# A minibinder against a Shimazuella SH3 domain-containing protein

The starting design was a 64-residue minibinder that laid its first strand alongside a strand of its target, an SH3 domain-containing protein from Shimazuella, possibly just one domain of it. Every structure and binding effect here was computed, not measured.

Target: MKKRLSITAMFTLVLTLFGFTSQAFAYQLYEVVTSTSGNYIYVRDYPSTSTGTVIGKVYDGQVVSYRCYTTGTTVSGYFGTSNIWDKIYLGKDHAGVSIYGYVSDTYIYTGSDSGSGLPCR

Starting binder: QEPGPNEKEIAPLLDEPPDEVIIAMPTPERQKELLEFAKKILKEKGINPKFILRLPDGKEVEVQ

The predicted pose of the binder on its target:
Amino acid sequence: MKKRLSITAMFTLVLTLFGFTSQAFAYQLYEVVTSTSGNYIYVRDYPSTSTGTVIGKVYDGQVVSYRCYTTGTTVSGYFGTSNIWDKIYLGKDHAGVSIYGYVSDTYIYTGSDSGSGLPCR
Amino acid sequence: QEPGPNEKEIAPLLDEPPDEVIIAMPTPERQKELLEFAKKILKEKGINPKFILRLPDGKEVEVQ
């Protein structure tokens, strides 16, 4: 993970607490970063560049709503090399069911190297 | 349409209103613009989540 290289961030991470109660529901608004303005990355239905079908695109500078992370195939992107994929909200289908997709974390500015989001199930 | 935040960027917050919104943008200007827009639109819809800014150094600050 390569977002915020900070020794100070390690101390902050250590201070996170314990929670047995139901957690507050949160959205994280993050920005897509590529090396070239106007460029984009694919959004896939599975966290894999080989088995994940492309279902959309997100563009450099675009804000995405992050839900959780999972592991998948390794990608080398703007922030380095990682097997972490971010699950993002894409909208609702015609039946009103929420649609999500996966993007490689290597293109997502989060302000944190790790531990800020929840793992997906 | 016009530059800056738009409803598409915050639509998920309207569709699934959260208890907290964390904003982490690369620049303070972008972060402020998105925060102010999200607060305005959500307030108009009666939605008042806790807003948290994640700063470039990793600190999180609750804002009103």
């Amino acid at each position: 993970m390569k977002k915020r290289l900070s020794i100070t961030a390690m101390f902050t991470l250590v201070l996170t607490l314990f929670g047995f109660t139901s957690q507050a529901f949160a959205y994280q608004l993050y920005e897509v970063v590529t090396s070239t303005s106007g460029n984009y990355i694919y959004v896939r239905d599975y966290p894999s560049t080989s088995t994940g079908t492309v279902i959309g695109k997100v563009y450099d500078g675009q804000v995405v709503s992050y839900r959780c992370y999972t592991t998948g195939t390794t990608v080398s992107g703007y922030f380095g090399t990682s097997n972490i994929w971010d699950k993002i909200y894409l909208g609702k289908d015609h039946a009103g069911v929420s649609i999500y997709g996966y993007v490689s974390d290597t293109y997502i500015y989060t302000g944190s190297d790790s531990g800020s989001g929840l793992p997906c199930r | 349409q016009e530059p800056g935040p738009n409803e598409k960027e915050i639509a998920p917050l309207l569709d699934e209103p959260p208890d907290e919104v964390i904003i982490a943008m690369p620049t303070p200007e972008r972060q402020k613009e998105l925060l102010e827009f999200a607060k305005k639109i959500l307030k108009e819809k009666g939605i008042n989540p806790k807003f948290i800014l994640r700063l470039p150094d990793g600190k999180e600050v609750e804002v009103q």

Binder residues Asp19 to Ala24 paired their backbone with target Phe25, Tyr27 and Leu29. On one side, the binder's first helix rested against target Tyr27 and Tyr89. On the other, binder Met25, Pro26 and Arg54 met the surface around target Tyr30 and Glu31. Each variant was compared with the baseline, the best design up to that point, and all changes were in the binder.

## The paired strand and its flanks

Changing Ala24 to Ile and Arg54 to Lys gave a variant that ranked worse. Binder Ala24, in the paired strand, had nestled against target Tyr30 and Thr110, while Arg54, in the second strand, hydrogen-bonded to both. The variant could not be placed reliably. Crowding by isoleucine or lysine's more limited hydrogen bonding could each have been responsible.

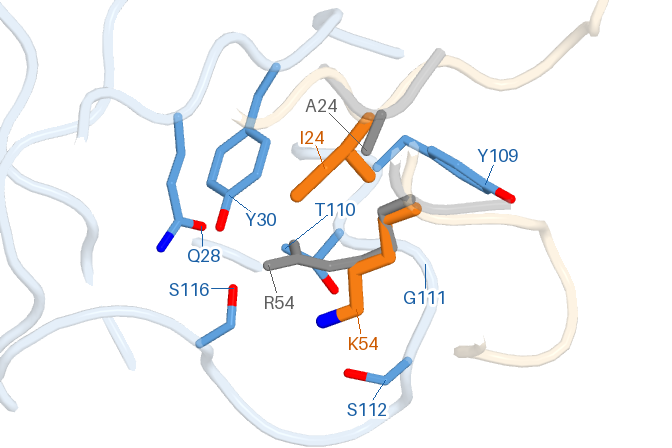
Ala24 to Ile and Arg54 to Lys, with old side chains gray, new ones orange, and target residues, including Tyr30 and Thr110, blue. Throughout, dashed lines are the polar contacts of just the one model drawn; the text follows the consensus of the predictions, so the two can differ.

Glu9 to Arg, together with Met25 to Glu, ranked far worse. Glu9, in the first helix, had touched target Val63, and Met25, just past the strand, had covered target Leu29, Tyr30, Glu31 and Val63. No dependable pose emerged. A carboxylate probably suited this greasy patch beside an acid poorly, although the two changes were not separated.

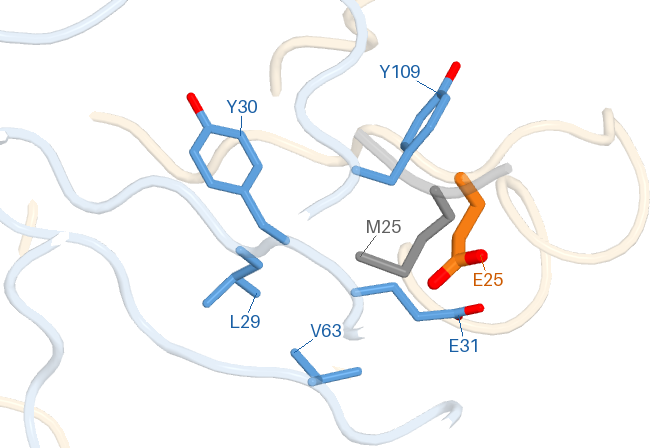
Met25 to Glu, laid onto the earlier pose near target Leu29, Glu31 and Val63.

Leu13 to Ala was predicted to weaken binding. This helix leucine had leaned on target Tyr27, and without it the binder's placement became uncertain. A methyl group may have offered too little nonpolar surface.

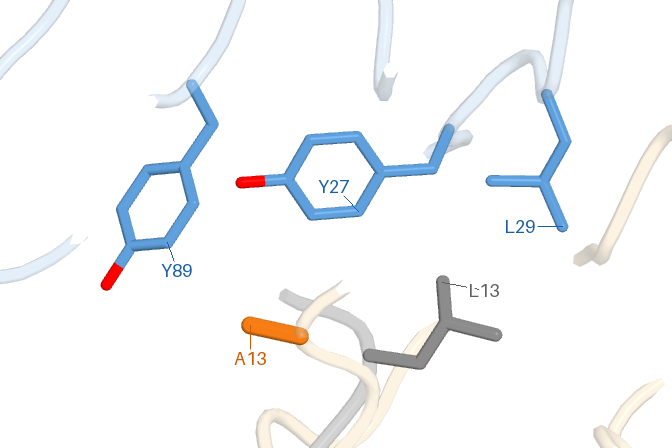
Leu13 to Ala, overlaid on the earlier pose beside target Tyr27, Leu29 and Tyr89.

Ile22 to Arg was predicted to be strongly deleterious. Ile22 had sat mid-strand, its backbone bonded to target Tyr27 and Leu29 and its side chain against Gln28. The variant had no reliable pose, but a flexible, charged residue plausibly supported the strand less well than a beta-branched one.

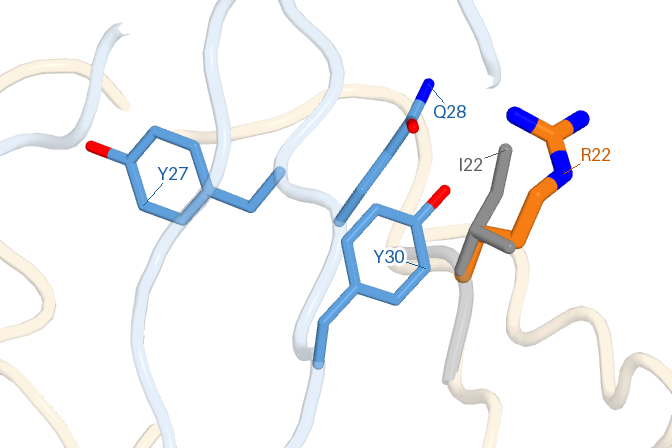
Ile22 to Arg beside target Tyr27, Gln28 and Tyr30.

Arg54 to Ala, on its own, ranked worse. It removed the group that had hydrogen-bonded to target Tyr30 and the Thr110 backbone, and left the docking uncertain. Arginine's long reach therefore seemed to help secure this flank.

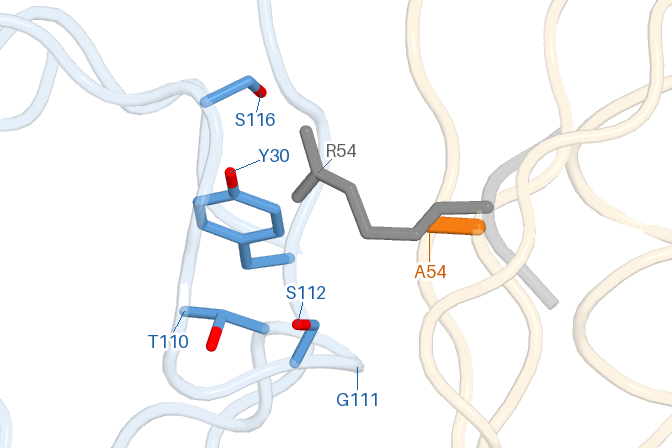
Arg54 to Ala near target Tyr30, Thr110 and Gly111.

Met25 to Phe was predicted to impair binding. No trustworthy pose showed why, but a rigid ring may have fitted less easily than flexible methionine among target Leu29, Glu31 and Val63. Being hydrophobic was apparently not enough.

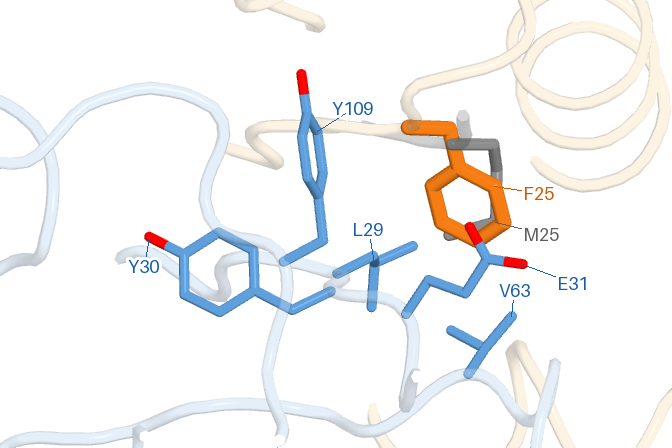
Met25 to Phe among target Leu29, Tyr30, Glu31 and Val63.

## The approach loop and the strand

A variant combining Glu9 to Phe with Pro18 to Asp ranked worse. Phe9 made no lasting contact. In the loop before the strand, Pro18 had covered target Phe25, Ala26 and Tyr27, whereas aspartate kept only Tyr27. The binder shifted, gaining contacts near its N-terminus while its Pro12 and Leu13 left target Tyr27. Either change could have caused this.

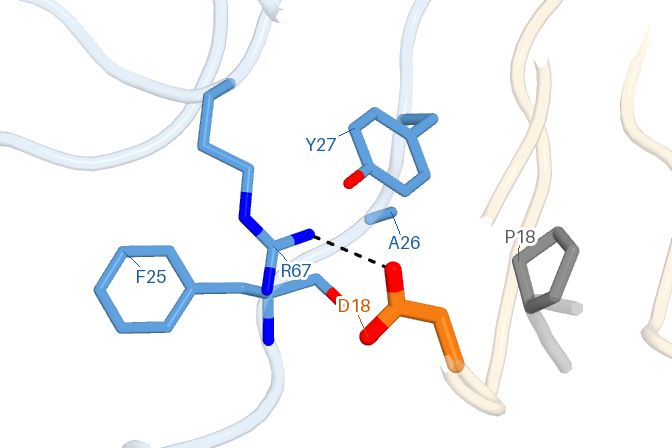
Pro18 to Asp near target Phe25, Ala26 and Tyr27.

Ile22 to Val was predicted to be neutral and was not kept. Valine preserved the backbone bonds to target Tyr27 and Leu29 and the contact with Gln28. Set beside the arginine result, this suggested that a branched, nonpolar shape mattered more than isoleucine's extra carbon.

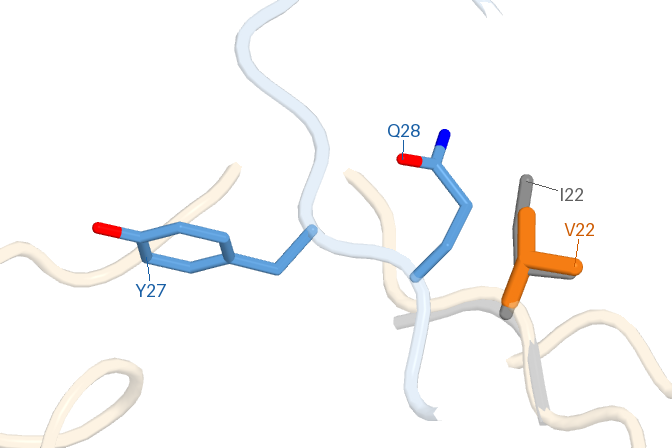
Ile22 to Val beside target Tyr27 and Gln28.

Asp19 to Pro ranked worse. At the entrance to the strand, Asp19 had hydrogen-bonded to the backbone of target Phe25. Proline lacks both an amide hydrogen and a polar side chain, which may explain why the variant found no convincing pose.

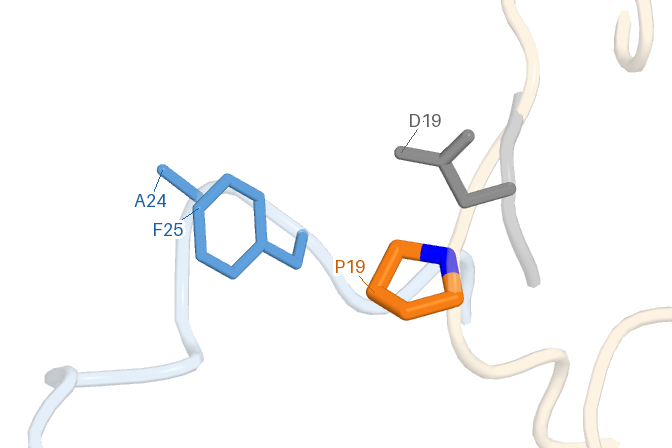
Asp19 to Pro next to target Ala24 and Phe25.

## The first helix and its loop

Leu13 to Arg was predicted to weaken binding greatly. Leucine had rested on target Tyr27, and the arginine variant could not be positioned with confidence. Together with the alanine result, this pointed to a need for nonpolar bulk.

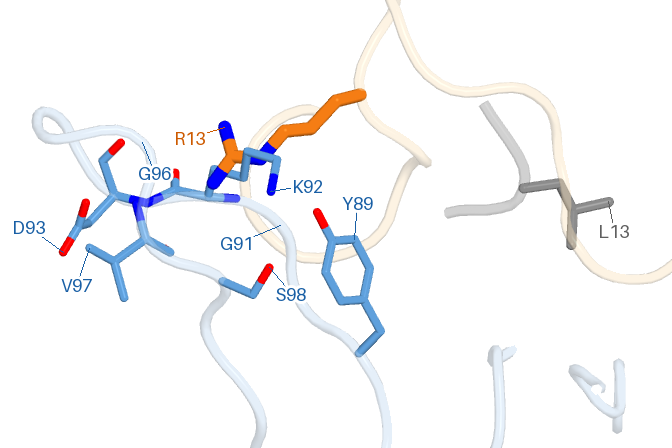
Leu13 to Arg, laid onto the earlier pose near target Tyr89, Lys92 and Asp93.

Pro12 to Ala ranked better and became the baseline. Proline had lain against target Tyr27, Ser65 and Tyr89, whereas alanine only grazed Tyr89. Binder Leu13 moved from target Tyr27 onto Ser65, Tyr89 and Leu90, while binder Glu9 left target Val63 and binder Glu16 lost a hydrogen bond to target Tyr27. A small, helix-friendly residue may have let the neighboring leucine settle more favorably.

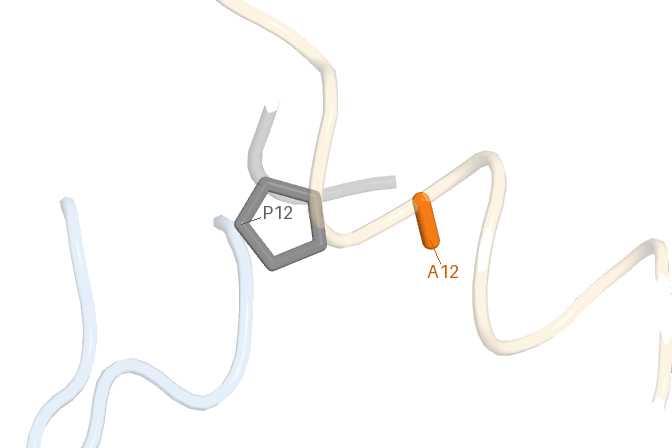
Pro12 to Ala, with the old binder laid onto the new pose and no target residue close enough to draw.

Ala12 to Ile was predicted to be deleterious. Isoleucine pressed against target Tyr27 and Tyr89, and binder Leu13 gave up its new contacts and returned to target Tyr27. More contact at position 12 thus seemed to come at its neighbor's expense.

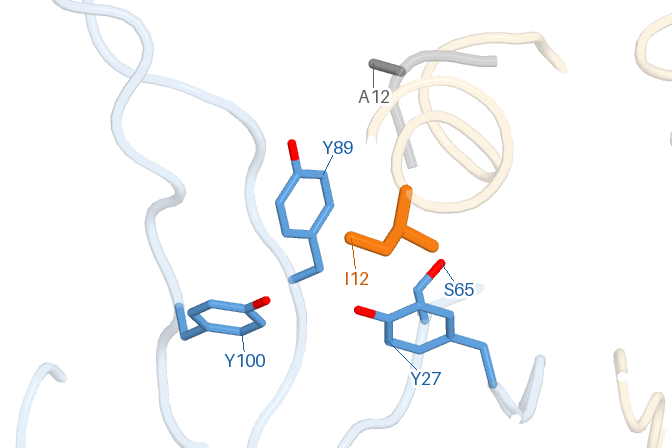
Ala12 to Ile near target Tyr27, Ser65 and Tyr89, with the old binder laid onto the new pose.

Asp15 to Glu ranked worse. In the baseline, this loop aspartate hydrogen-bonded to target Tyr27 and Tyr89, but glutamate merely brushed Tyr89 and Lys92. Since the charge was unchanged, the extra methylene probably spoiled the geometry.

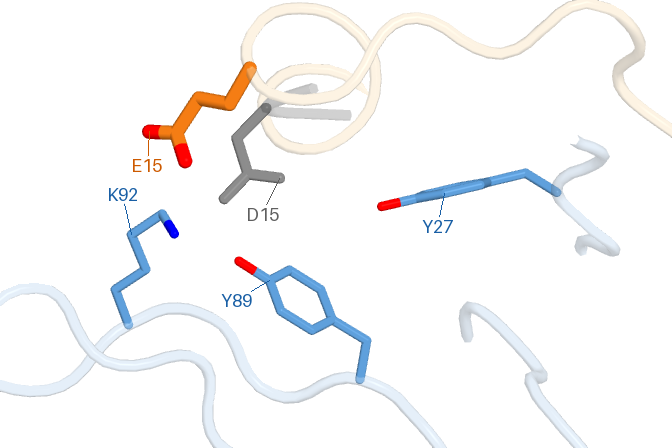
Asp15 to Glu beside target Tyr27, Tyr89 and Lys92.

## The strand's exit and the periphery

Pro26 to Arg was predicted to strengthen binding and was carried forward. In the loop after the strand, proline had touched target Glu31 and Tyr109. Arginine kept those contacts, reached target Val33, formed salt bridges with Glu31 and Asp60, and added a backbone hydrogen bond to Glu31. A positive charge facing this acidic patch likely helped, as may the amide hydrogen that proline lacked.

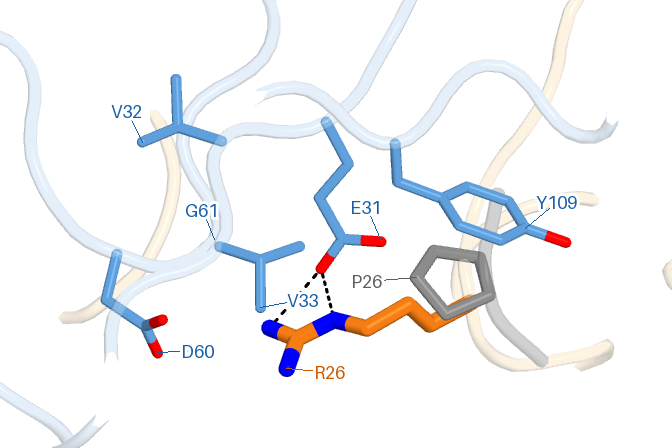
Pro26 to Arg among target Glu31, Val33, Asp60 and Tyr109.

Asn48 to Lys, paired with Val61 to Ile, ranked better, and both joined the baseline. Neither position, one in a loop and one in the third strand, held a steady target contact before or after. Elsewhere, binder Gly4 and Asp15 gained hydrogen bonds to target Gly61 and Tyr27, respectively, while binder Met25 left target Tyr30 and binder Arg30 lost its bond to target Gly61. Any effect seemed indirect, and the contacts did not reveal which change mattered.

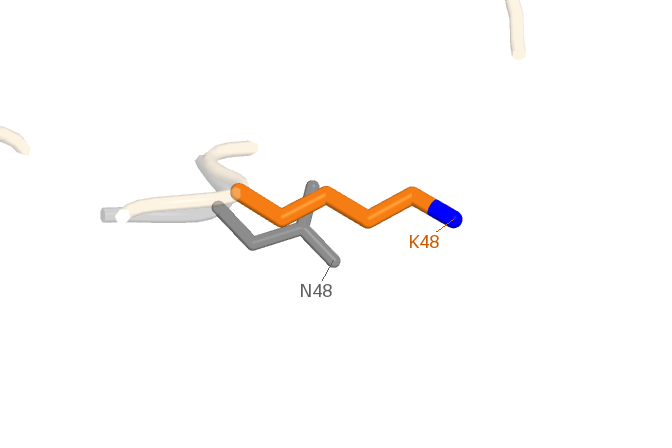
Asn48 to Lys, with no target residue near enough to draw.

## The helix face and the paired strand

Glu9 to Gln with Leu14 to Arg ranked far worse. Glu9 had only skimmed target Gln62, whereas glutamine met Val63 and Val64 and hydrogen-bonded to Ser65 and Tyr89. However, binder Leu14, just after the helix, had covered target Tyr27 and Leu29, and arginine made no stable contact. Binder Gly4, Pro5 and Leu13 also lost interactions. Losing the leucine's nonpolar cover may have outweighed the gains, though neither change was tested alone.

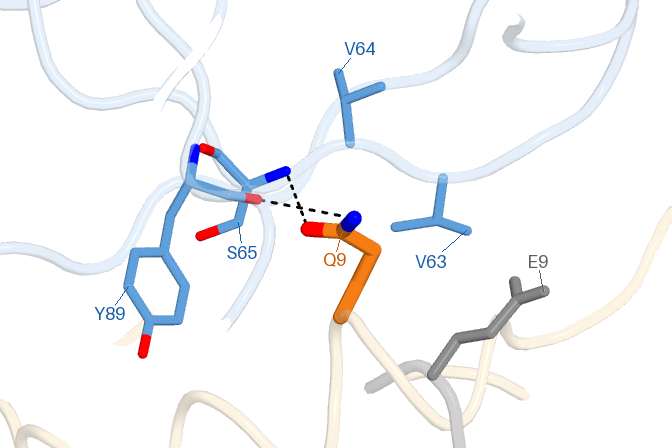
Glu9 to Gln near target Val63, Val64, Ser65 and Tyr89, with the old binder laid onto the new pose.

Together, Ala12 to Val and Ile22 to Val were predicted to impair binding severely. Val22 kept the strand contacts. Val12 sat more firmly on target Tyr89, but binder Gly4 and Leu13 lost their backbone bonds to target Gly61 and Tyr27. Because Val22 had been neutral, albeit on an earlier baseline, the branched residue at position 12 was the likelier cause.

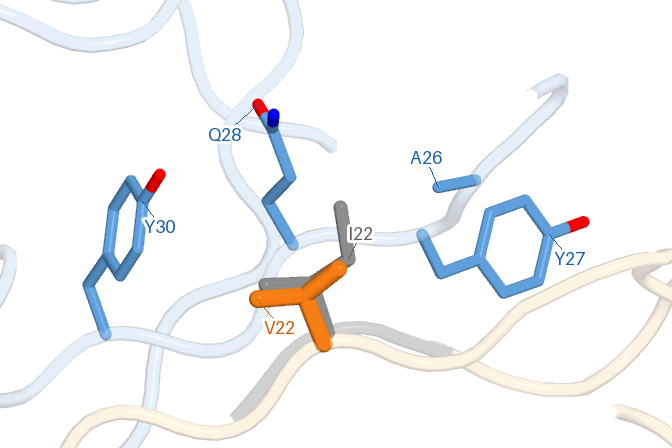
Ile22 to Val near target Ala26, Tyr27, Gln28 and Tyr30.

The variant with Gln1 to Ala and Ala24 to Val ranked far worse. The binder's N-terminal residue lost its contact with target Tyr59. Val24 stayed against target Tyr30, Tyr109 and Thr110 and even added a backbone bond to Glu31, yet binder Gly4 and Ile23 let go of target Gly61 and Leu29. A loosened terminus, a crowded strand or both could have been responsible.

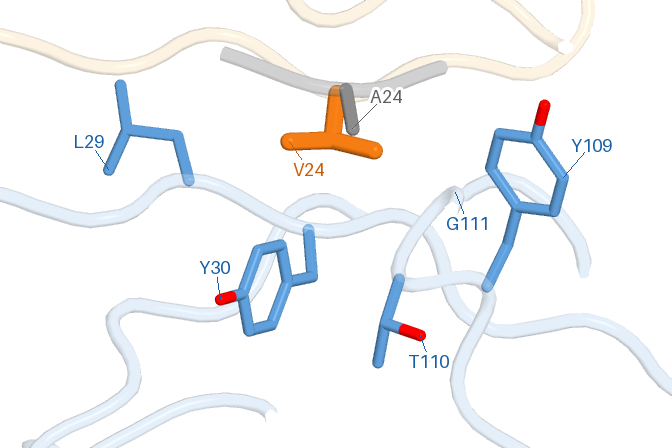
Ala24 to Val beside target Leu29, Tyr30, Tyr109 and Thr110.

## The whole interface

The best design carried Pro12 to Ala, Pro26 to Arg, Asn48 to Lys and Val61 to Ile. It ranked far better than the start, and its interface was predicted with confidence.

Final binder: QEPGPNEKEIAALLDEPPDEVIIAMRTPERQKELLEFAKKILKEKGIKPKFILRLPDGKEIEVQ

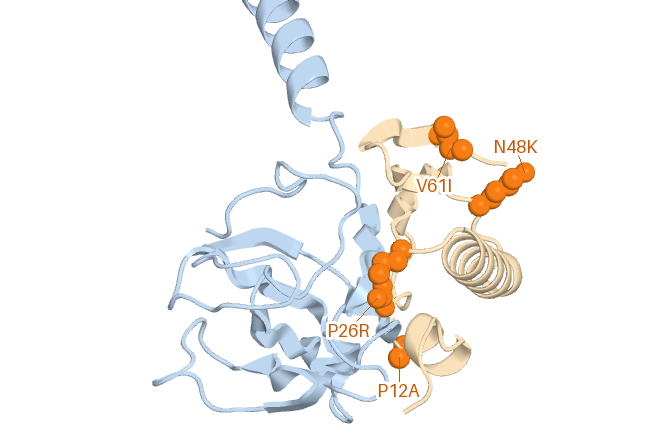
The final complex, with the target pale blue, the binder pale orange, and side chains that differ from the start as orange spheres.

So what did this target want? The predictions favored a binder whose residues 19 to 24 paired with the backbone of target Phe25 to Leu29, with aspartate at 19, isoleucine or possibly valine at 22, and probably alanine at 24. Beyond the strand, they favored flexible, nonpolar Met25, positive Arg26 facing target Glu31 and Asp60, and Arg54 reaching target Tyr30 and Thr110.

Around target Tyr27 and Tyr89, they favored a small binder residue at 12, leucine at 13 and probably 14, and short, hydrogen-bonding aspartate at 15. They disfavored proline at 12, 19 or 26, branched bulk at 12, arginine at 13 or 22, and a ring or probably an acid at 25. Extra contacts at one position were a poor guide when the surrounding residues lost theirs.